Engineer: The target is the antirestriction protein ArdA from Alphaproteobacteria.

Target sequence: MGQFSVTIYGATGSVLSDNQHRVIIAVGECGYTFEDSTQPSDFDLDIHHFDTMRDFAEHFVDEGLFGDIPERLQFYLDYDAIARDLAHDYSEAEVAGTRLIYRCA

Starting minibinder: PSEFEERMRRLLEQIRAARAEGSELFEPFRITAAALAKRHLKEHPEVSESFLKMMKEFAEVGVEITRNQ

Structure prediction before any mutation:
């Protein structure tokens, strides 16, 4: 919609690695500085591969991050409300066609 | 120069270094630069001359800004 567009030319077309995704989020979204000795794994950055915050909320419950919840009660959980709560700390992004959910340290 | 311009110029130097070293970080840094530039354009509809002048330097590393028709 704006006056200008930004494009990248000369791309290899290769699928990006997890470390490459990590660098993009760390530097671009979290504002970390990359120094000569920095490794992508050194960033204090929480990244997950989920398409939506709702999917991430389901993962959080499945992993027991809200404690053990009997499976019969999980049917009654408001996953949209959980997703809205998680969105206070986590953000969604799309990097080179890959959907990510991240939290800067 | 603004804090944003300083950040972008540092990123350009990192792209140049990654290219010279054949680093796998070449593409990530270019993608980051494009994303930051796109966000800046969205947040600043009245585009400054200093921003455009800076972004022209990115053309050498394949990140180009073009006027829409």
């Amino acid at each position: 919609m704006g006056q200008f567009s930004v494009t990248i030319y000369g791309a290899t077309g290769s699928v990006l690695s997890d470390n490459q995704h990590r660098v993009i989020i760390a530097v671009g979204e979290c504002g970390y500085t990359f120094e000569d000795s920095t490794q992508p794994s050194d960033f204090d950055l929480d990244i997950h591969h989920f398409d939506t915050m709702r999917d991430f909320a389901e993962h959080f419950v499945d992993e027991g991050l809200f404690g053990d919840i009997p499976e019969r009660l999980q049917f009654y959980l408001d996953y949209d409300a959980i997703a809205r709560d998680l969105a206070h700390d986590y953000s969604e992004a799309e990097v080179a066609g890959t959907r990510l959910i991240y939290r800067c340290a | 120069p603004s804090e944003f311009e300083e950040r972008m110029r540092r990123l350009l130097e990192q792209i140049r270094a990654a290219r010279a070293e054949g680093s796998e970080l070449f593409e990530p840094f270019r993608i980051t630069a494009a994303a930051l530039a796109k966000r800046h354009l969205k947040e600043h509809p009245e585009v400054s001359e200093s921003f455009l002048k800076m972004m022209k330097e990115f053309a050498e590393v394949g990140v180009e800004i073009t006027r829409n028709q």

All structures and binding changes here come from computational prediction, not laboratory measurement.

The first step is R30->A/V47->M. What do those binder residues touch, and how does it fare?

Analyst: R30, in helix 2, hydrogen-bonds to the backbone of target Y9, and loop residue V47 rests against target F4. The pair is predicted to be deleterious, so the starting design remains the incumbent. A30 touches target I8 but has no side-chain donor, and M47 finds no stable contact. Either loss could matter.

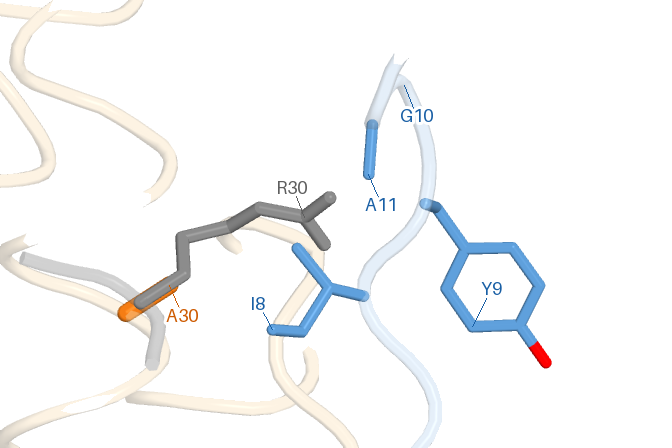
R30->A beside target I8 and Y9, with the old side chain gray, the new one orange and target residues blue. Only one of the repeated predictions is pictured each time, with dashes for its possible hydrogen bonds; only those that persist from model to model count as bonds in the text.

Engineer: What about Q14->M/E64->Q?

Analyst: Q14, in helix 1, hydrogen-bonds to the backbone of target F34. E64, in the binder's strand, pairs backbone to backbone with target T7 and lies against target Y9. The calculation disfavors this step. M14 touches F34 but cannot supply the hydrogen bond, while Q64 keeps the pairing and loses Y9. Both changes plausibly contribute.

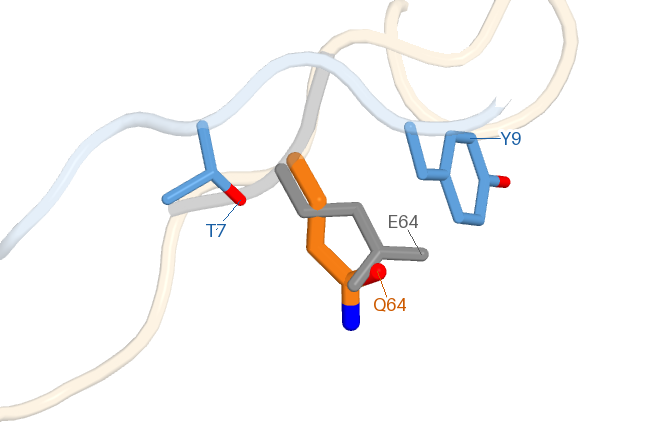
E64->Q with target T7 and Y9.

Engineer: And R30->M/E64->R, where both original side chains contact target Y9?

Analyst: That is predicted to be neutral, and the incumbent stays. M30 only grazes target I8 and Y9, while R64 keeps both the T7 pairing and the contact with Y9. This suggests that R30's hydrogen bond is dispensable here and that position 64 need not be acidic.

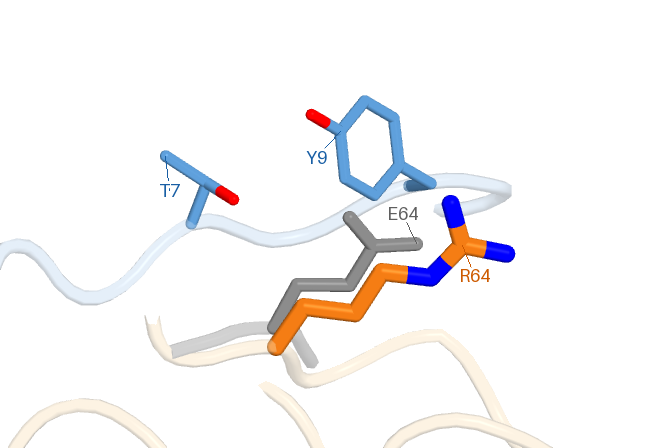
E64->R with target T7 and Y9.

Engineer: Suppose the swaps are R30->M/T32->F.

Analyst: Alongside R30's bond to target Y9, this alters helix 2 where T32 meets target V27. It is strongly disfavored by the calculation, and no reliable bound arrangement emerges. Since M30 is tolerated in the previous step, suspicion falls on F32, whose ring may be too large to fit against the target helix.

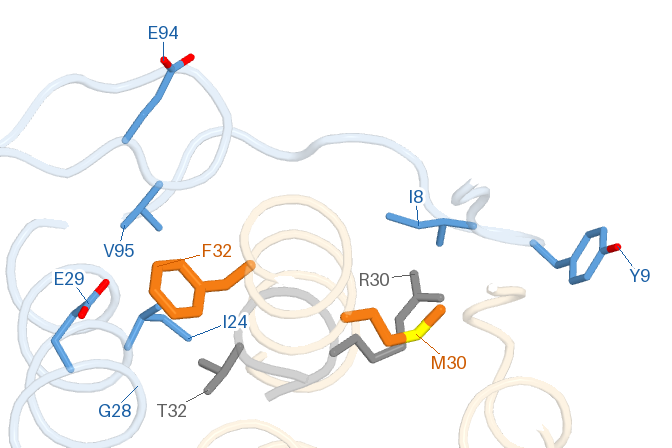
T32->F and R30->M near target I8, Y9, I24, G28 and E29.

Engineer: How does R7->W/L41->A/V47->L do?

Analyst: R7, in helix 1, hydrogen-bonds to the backbone of target V27 and G28, while L41 and V47 both contact target F4. The combination is predicted to be deleterious. W7 lies against target V27 and T33 without those bonds. L47 still reaches F4, but A41 scarcely does. Lost hydrogen bonds and thinner cover over that ring are both possible causes.

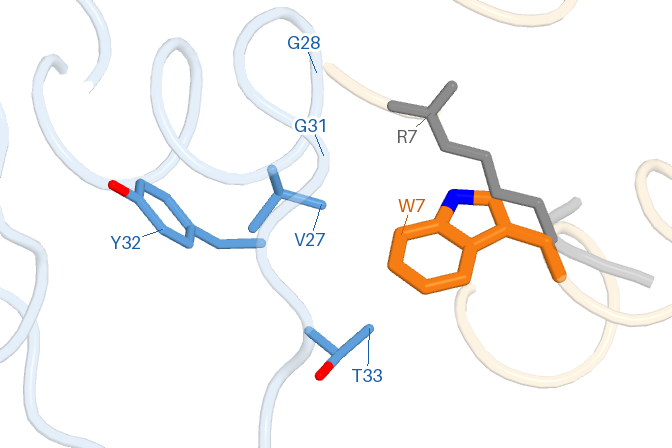
R7->W near target V27, G28 and T33.

Engineer: What happens with E27->N/F29->Y/R67->M?

Analyst: In helix 2, E27 brushes target A11 and T12, and F29 sits against target V23 and F34. R67, in the strand, contacts target F4. The step is predicted to be strongly deleterious, leaving no trustworthy model of the complex. Tyrosine may force a hydroxyl into a greasy patch, but the three swaps cannot be separated.

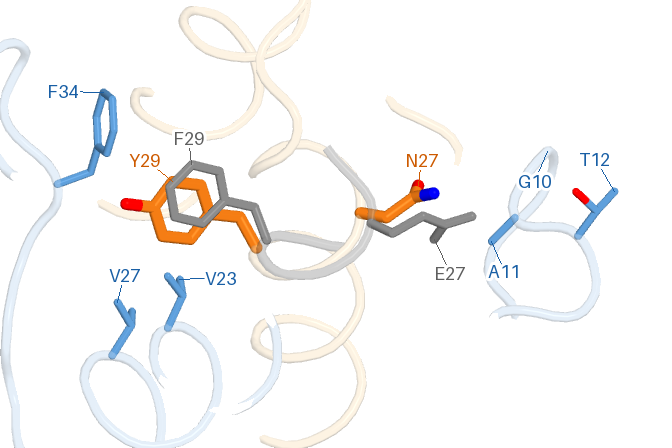
F29->Y and E27->N near target A11, T12, V23 and F34.

Engineer: Take T66->K/R67->P, both in the strand.

Analyst: T66 pairs through its backbone with target S5, and R67 leans on target F4. The calculation favors this pair, which becomes the incumbent. K66 preserves the pairing and P67 the F4 contact. Binder M55 now reaches F4 as L52 leaves it, and binder I65 shifts from F4 to target V6. Proline may stiffen the strand in a suitable shape, though neither swap is tested alone.

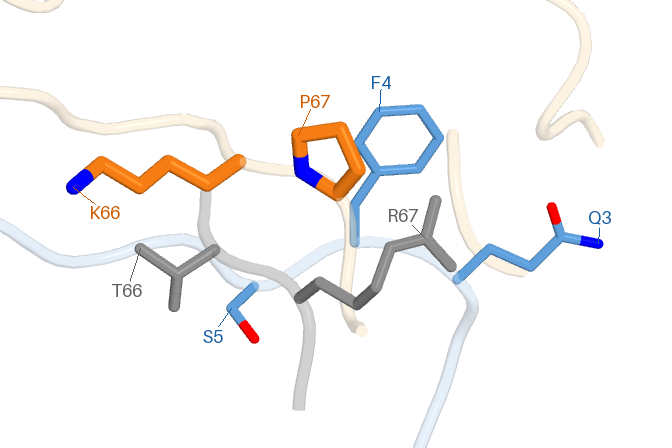
T66->K and R67->P alongside target Q3, F4 and S5.

Engineer: On that design, what does E21->K/T32->V/A35->M do?

Analyst: Of these, only T32 has a steady partner, target V27. E21 in helix 1 and A35 in helix 2 have none. The set is predicted to be beneficial and is carried forward. V32 nestles against target I24, V27 and G28, and M35 reaches target G28 and E29, while K21 makes no lasting contact. Valine is about threonine's size but nonpolar, so it probably suits this hydrophobic face without the crowding suspected for phenylalanine. M35 may help too.

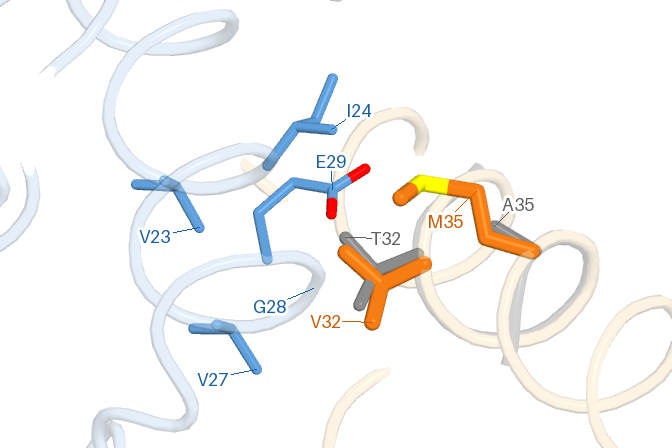
T32->V and A35->M against target I24, V27, G28 and E29.

Engineer: Next is R10->M/E24->I/P28->E.

Analyst: In the incumbent, R10 in helix 1 hydrogen-bonds to the backbone of target F34. Loop residue E24 bonds to target S17 and, through its backbone, to target Q20. P28, early in helix 2, rests on target Q20, V23 and I24. The calculation strongly disfavors the step. M10 and I24 of the binder lose their contacts. E28 keeps the proline's partners and adds a bond to Q20, but that apparently cannot offset the lost polar links and a charge beside nonpolar residues.

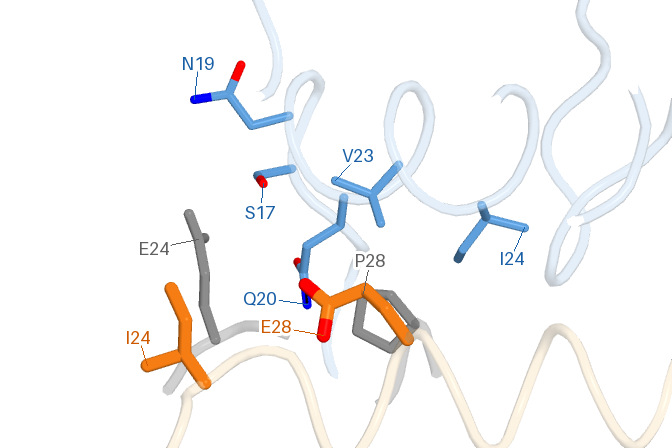
P28->E and E24->I near target S17, Q20, V23 and I24.

Engineer: What about R7->V/P28->G/K38->D?

Analyst: R7 bonds to the backbone of target V27, P28 covers target Q20, V23 and I24, and K38 in helix 2 touches target V6. This is predicted to be deleterious. V7 falls out of contact and G28 in the binder only skims the target helix, although D38 still meets V6. The smaller residues probably leave too little touching, and glycine may loosen helix 2.

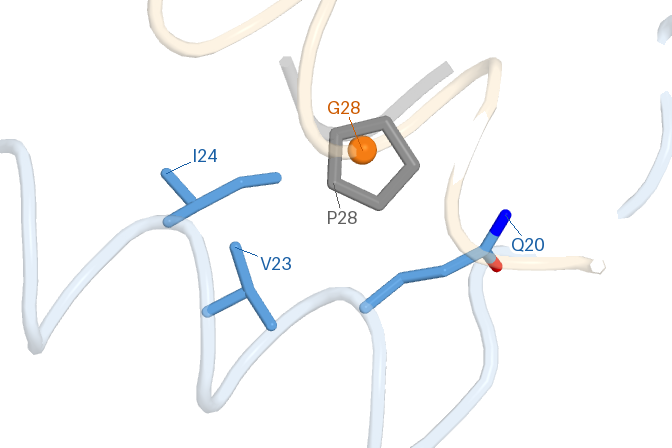
P28->G opposite target Q20, V23 and I24.

Engineer: And R7->F/P28->I/R30->V?

Analyst: R7 and P28 have the same contacts as before, and R30 now touches target I8 besides bonding to Y9. The predicted effect is strongly deleterious. F7 hardly reaches target V27, I28 loses target I24, and V30 keeps only I8. Binder E24 also loses its bonds to target S17 and Q20, so replacing the proline may disturb the preceding loop.

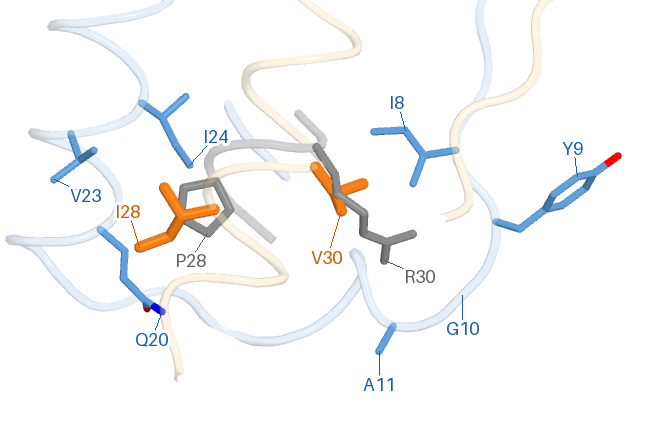
P28->I and R30->V near target I8, Y9, Q20, V23 and I24.

Engineer: How does R10->S/R30->Q/P45->I fare?

Analyst: The arginines bond to the backbone of target F34 and Y9 respectively, while loop residue P45 just brushes target G2 and F4. The step is disfavored by the calculation. S10 makes no steady contact, Q30 keeps only target I8, and I45 grazes target Q3. Both arginine bonds are gone, and since R30's looked dispensable earlier, R10's may matter more.

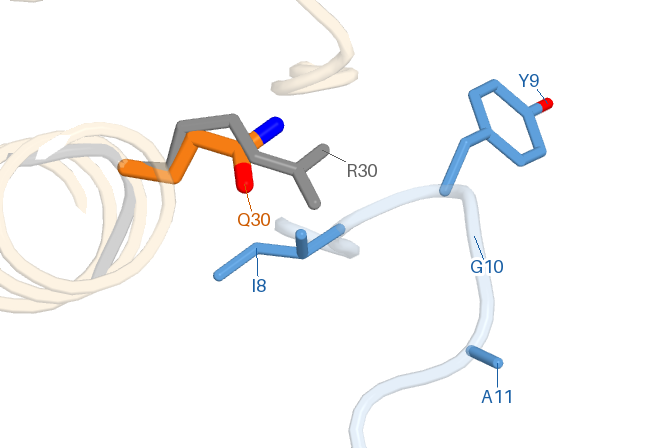
R30->Q beside target I8 and Y9.

Engineer: Consider E13->N/Q14->N/E27->L.

Analyst: E13, in helix 1, has no steady partner. Q14 bonds to the backbone of target F34, and E27 lightly touches target I8, A11 and L16. This is predicted to be beneficial, giving a new incumbent. N14 keeps the bond, N13 stays out of contact, and L27 only skims I8 and L16, while binder M35 loses target E29. The contacts do not explain the gain well. Removing acidic residues may help against this acidic target.

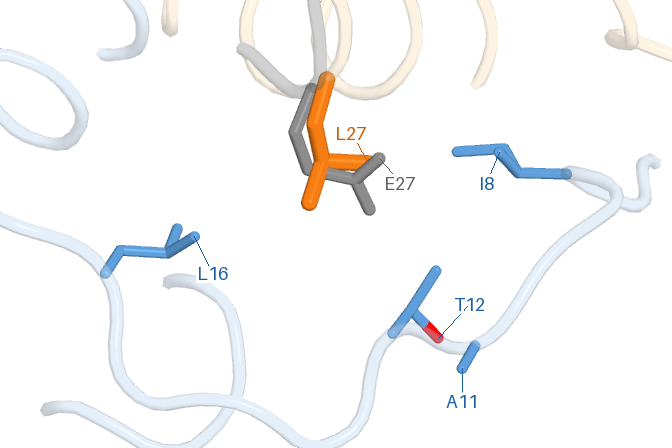
E27->L near target I8, A11 and L16.

Engineer: From there, what about L25->V/P28->L/L41->I?

Analyst: L25, in helix 2, touches target V23 and F34, P28 touches target Q20 and I24, and L41 touches target F4. The calculation strongly disfavors the change. V25 loses V23, L28 gains it, and I41 keeps F4. Binder N14 and E24 lose their hydrogen bonds to the target, suggesting that even swaps among nonpolar residues can unseat nearby polar contacts.

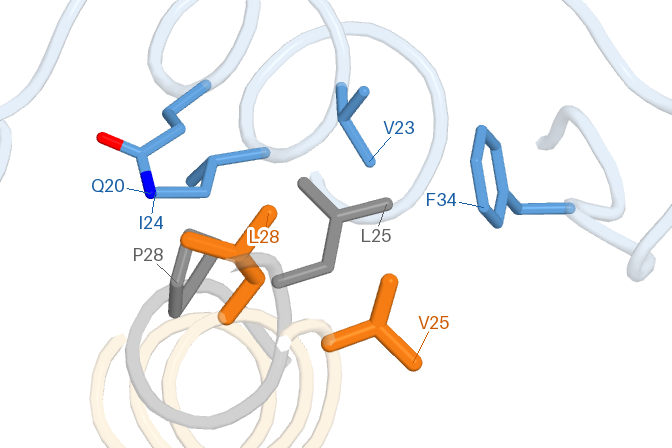
P28->L and L25->V against target Q20, V23, I24 and F34.

Engineer: What does N14->D/E24->Y do?

Analyst: N14 bonds to the backbone of target F34, and E24 to target S17 and Q20. The pair is predicted to be strongly deleterious. D14 loses contact, plausibly because aspartate cannot donate a hydrogen bond as the amide can. Y24 holds on to Q20 but not S17. Either loss could account for the drop.

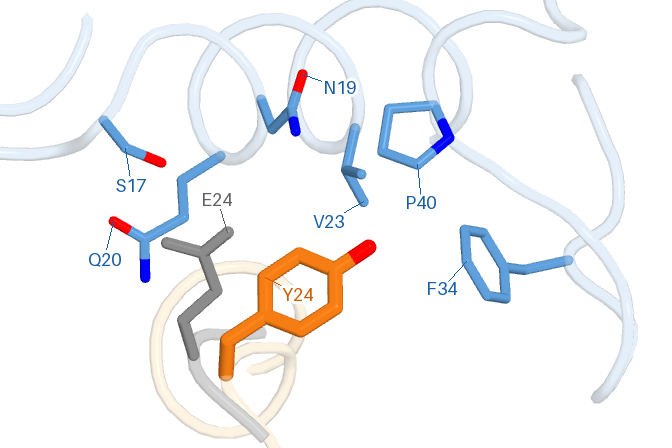
E24->Y near target S17, N19 and Q20.

Engineer: And K21->H/P45->L/I65->F?

Analyst: K21 grazes target D36, P45 grazes target F4, and I65 in the strand contacts target V6. The predicted effect is neutral, so the incumbent stands. H21 has no steady partner, L45 makes a backbone bond to target Q3, and F65 keeps V6. These positions seem tolerant, though opposing effects could cancel.

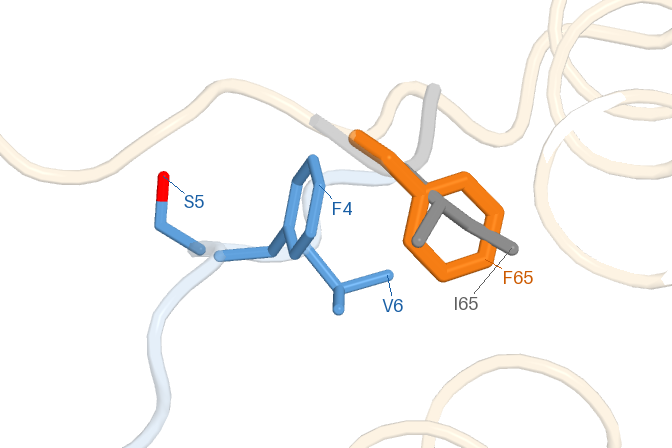
I65->F alongside target F4, S5 and V6.

Engineer: Which design comes out best overall?

Analyst: The one carrying E13->N/Q14->N/E21->K/E27->L/T32->V/A35->M/T66->K/R67->P. Its interface is confidently modelled, and it is predicted to bind far better than the start.

Final sequence: PSEFEERMRRLLNNIRAARAKGSELFLPFRIVAAMLAKRHLKEHPEVSESFLKMMKEFAEVGVEIKPNQ

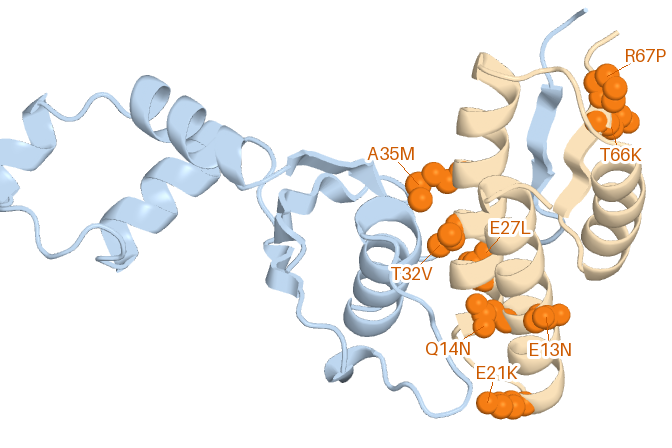
The whole final complex, with the target pale blue, the binder pale orange and side chains that differ from the start as orange spheres.

Engineer: What does this target want from a binder?

Analyst: The predictions favor backbone pairing from binder positions 62, 64, 66 and 68 to target Y9, T7, S5 and Q3, with L41 and P67 against target F4. Side chains at 64 to 66 have some freedom. They also favor a closely fitted nonpolar helix 2: L25 and F29 against target V23 and F34, P28 against Q20 and I24, I31 against I8 and I24, and a small valine at 32 against I24, V27 and G28.

Around that core, the favored designs keep arginine at 7 and an amide at 14 bonding to the target backbone, E24 bonding to target S17, and R39 in a salt bridge with target E29. Although these lessons come from combined swaps, the predictions argue against a bulky ring at 32, tyrosine at 29, replacing P28 or E24, and giving up the hydrogen-bond donors at 7, 10 and 14.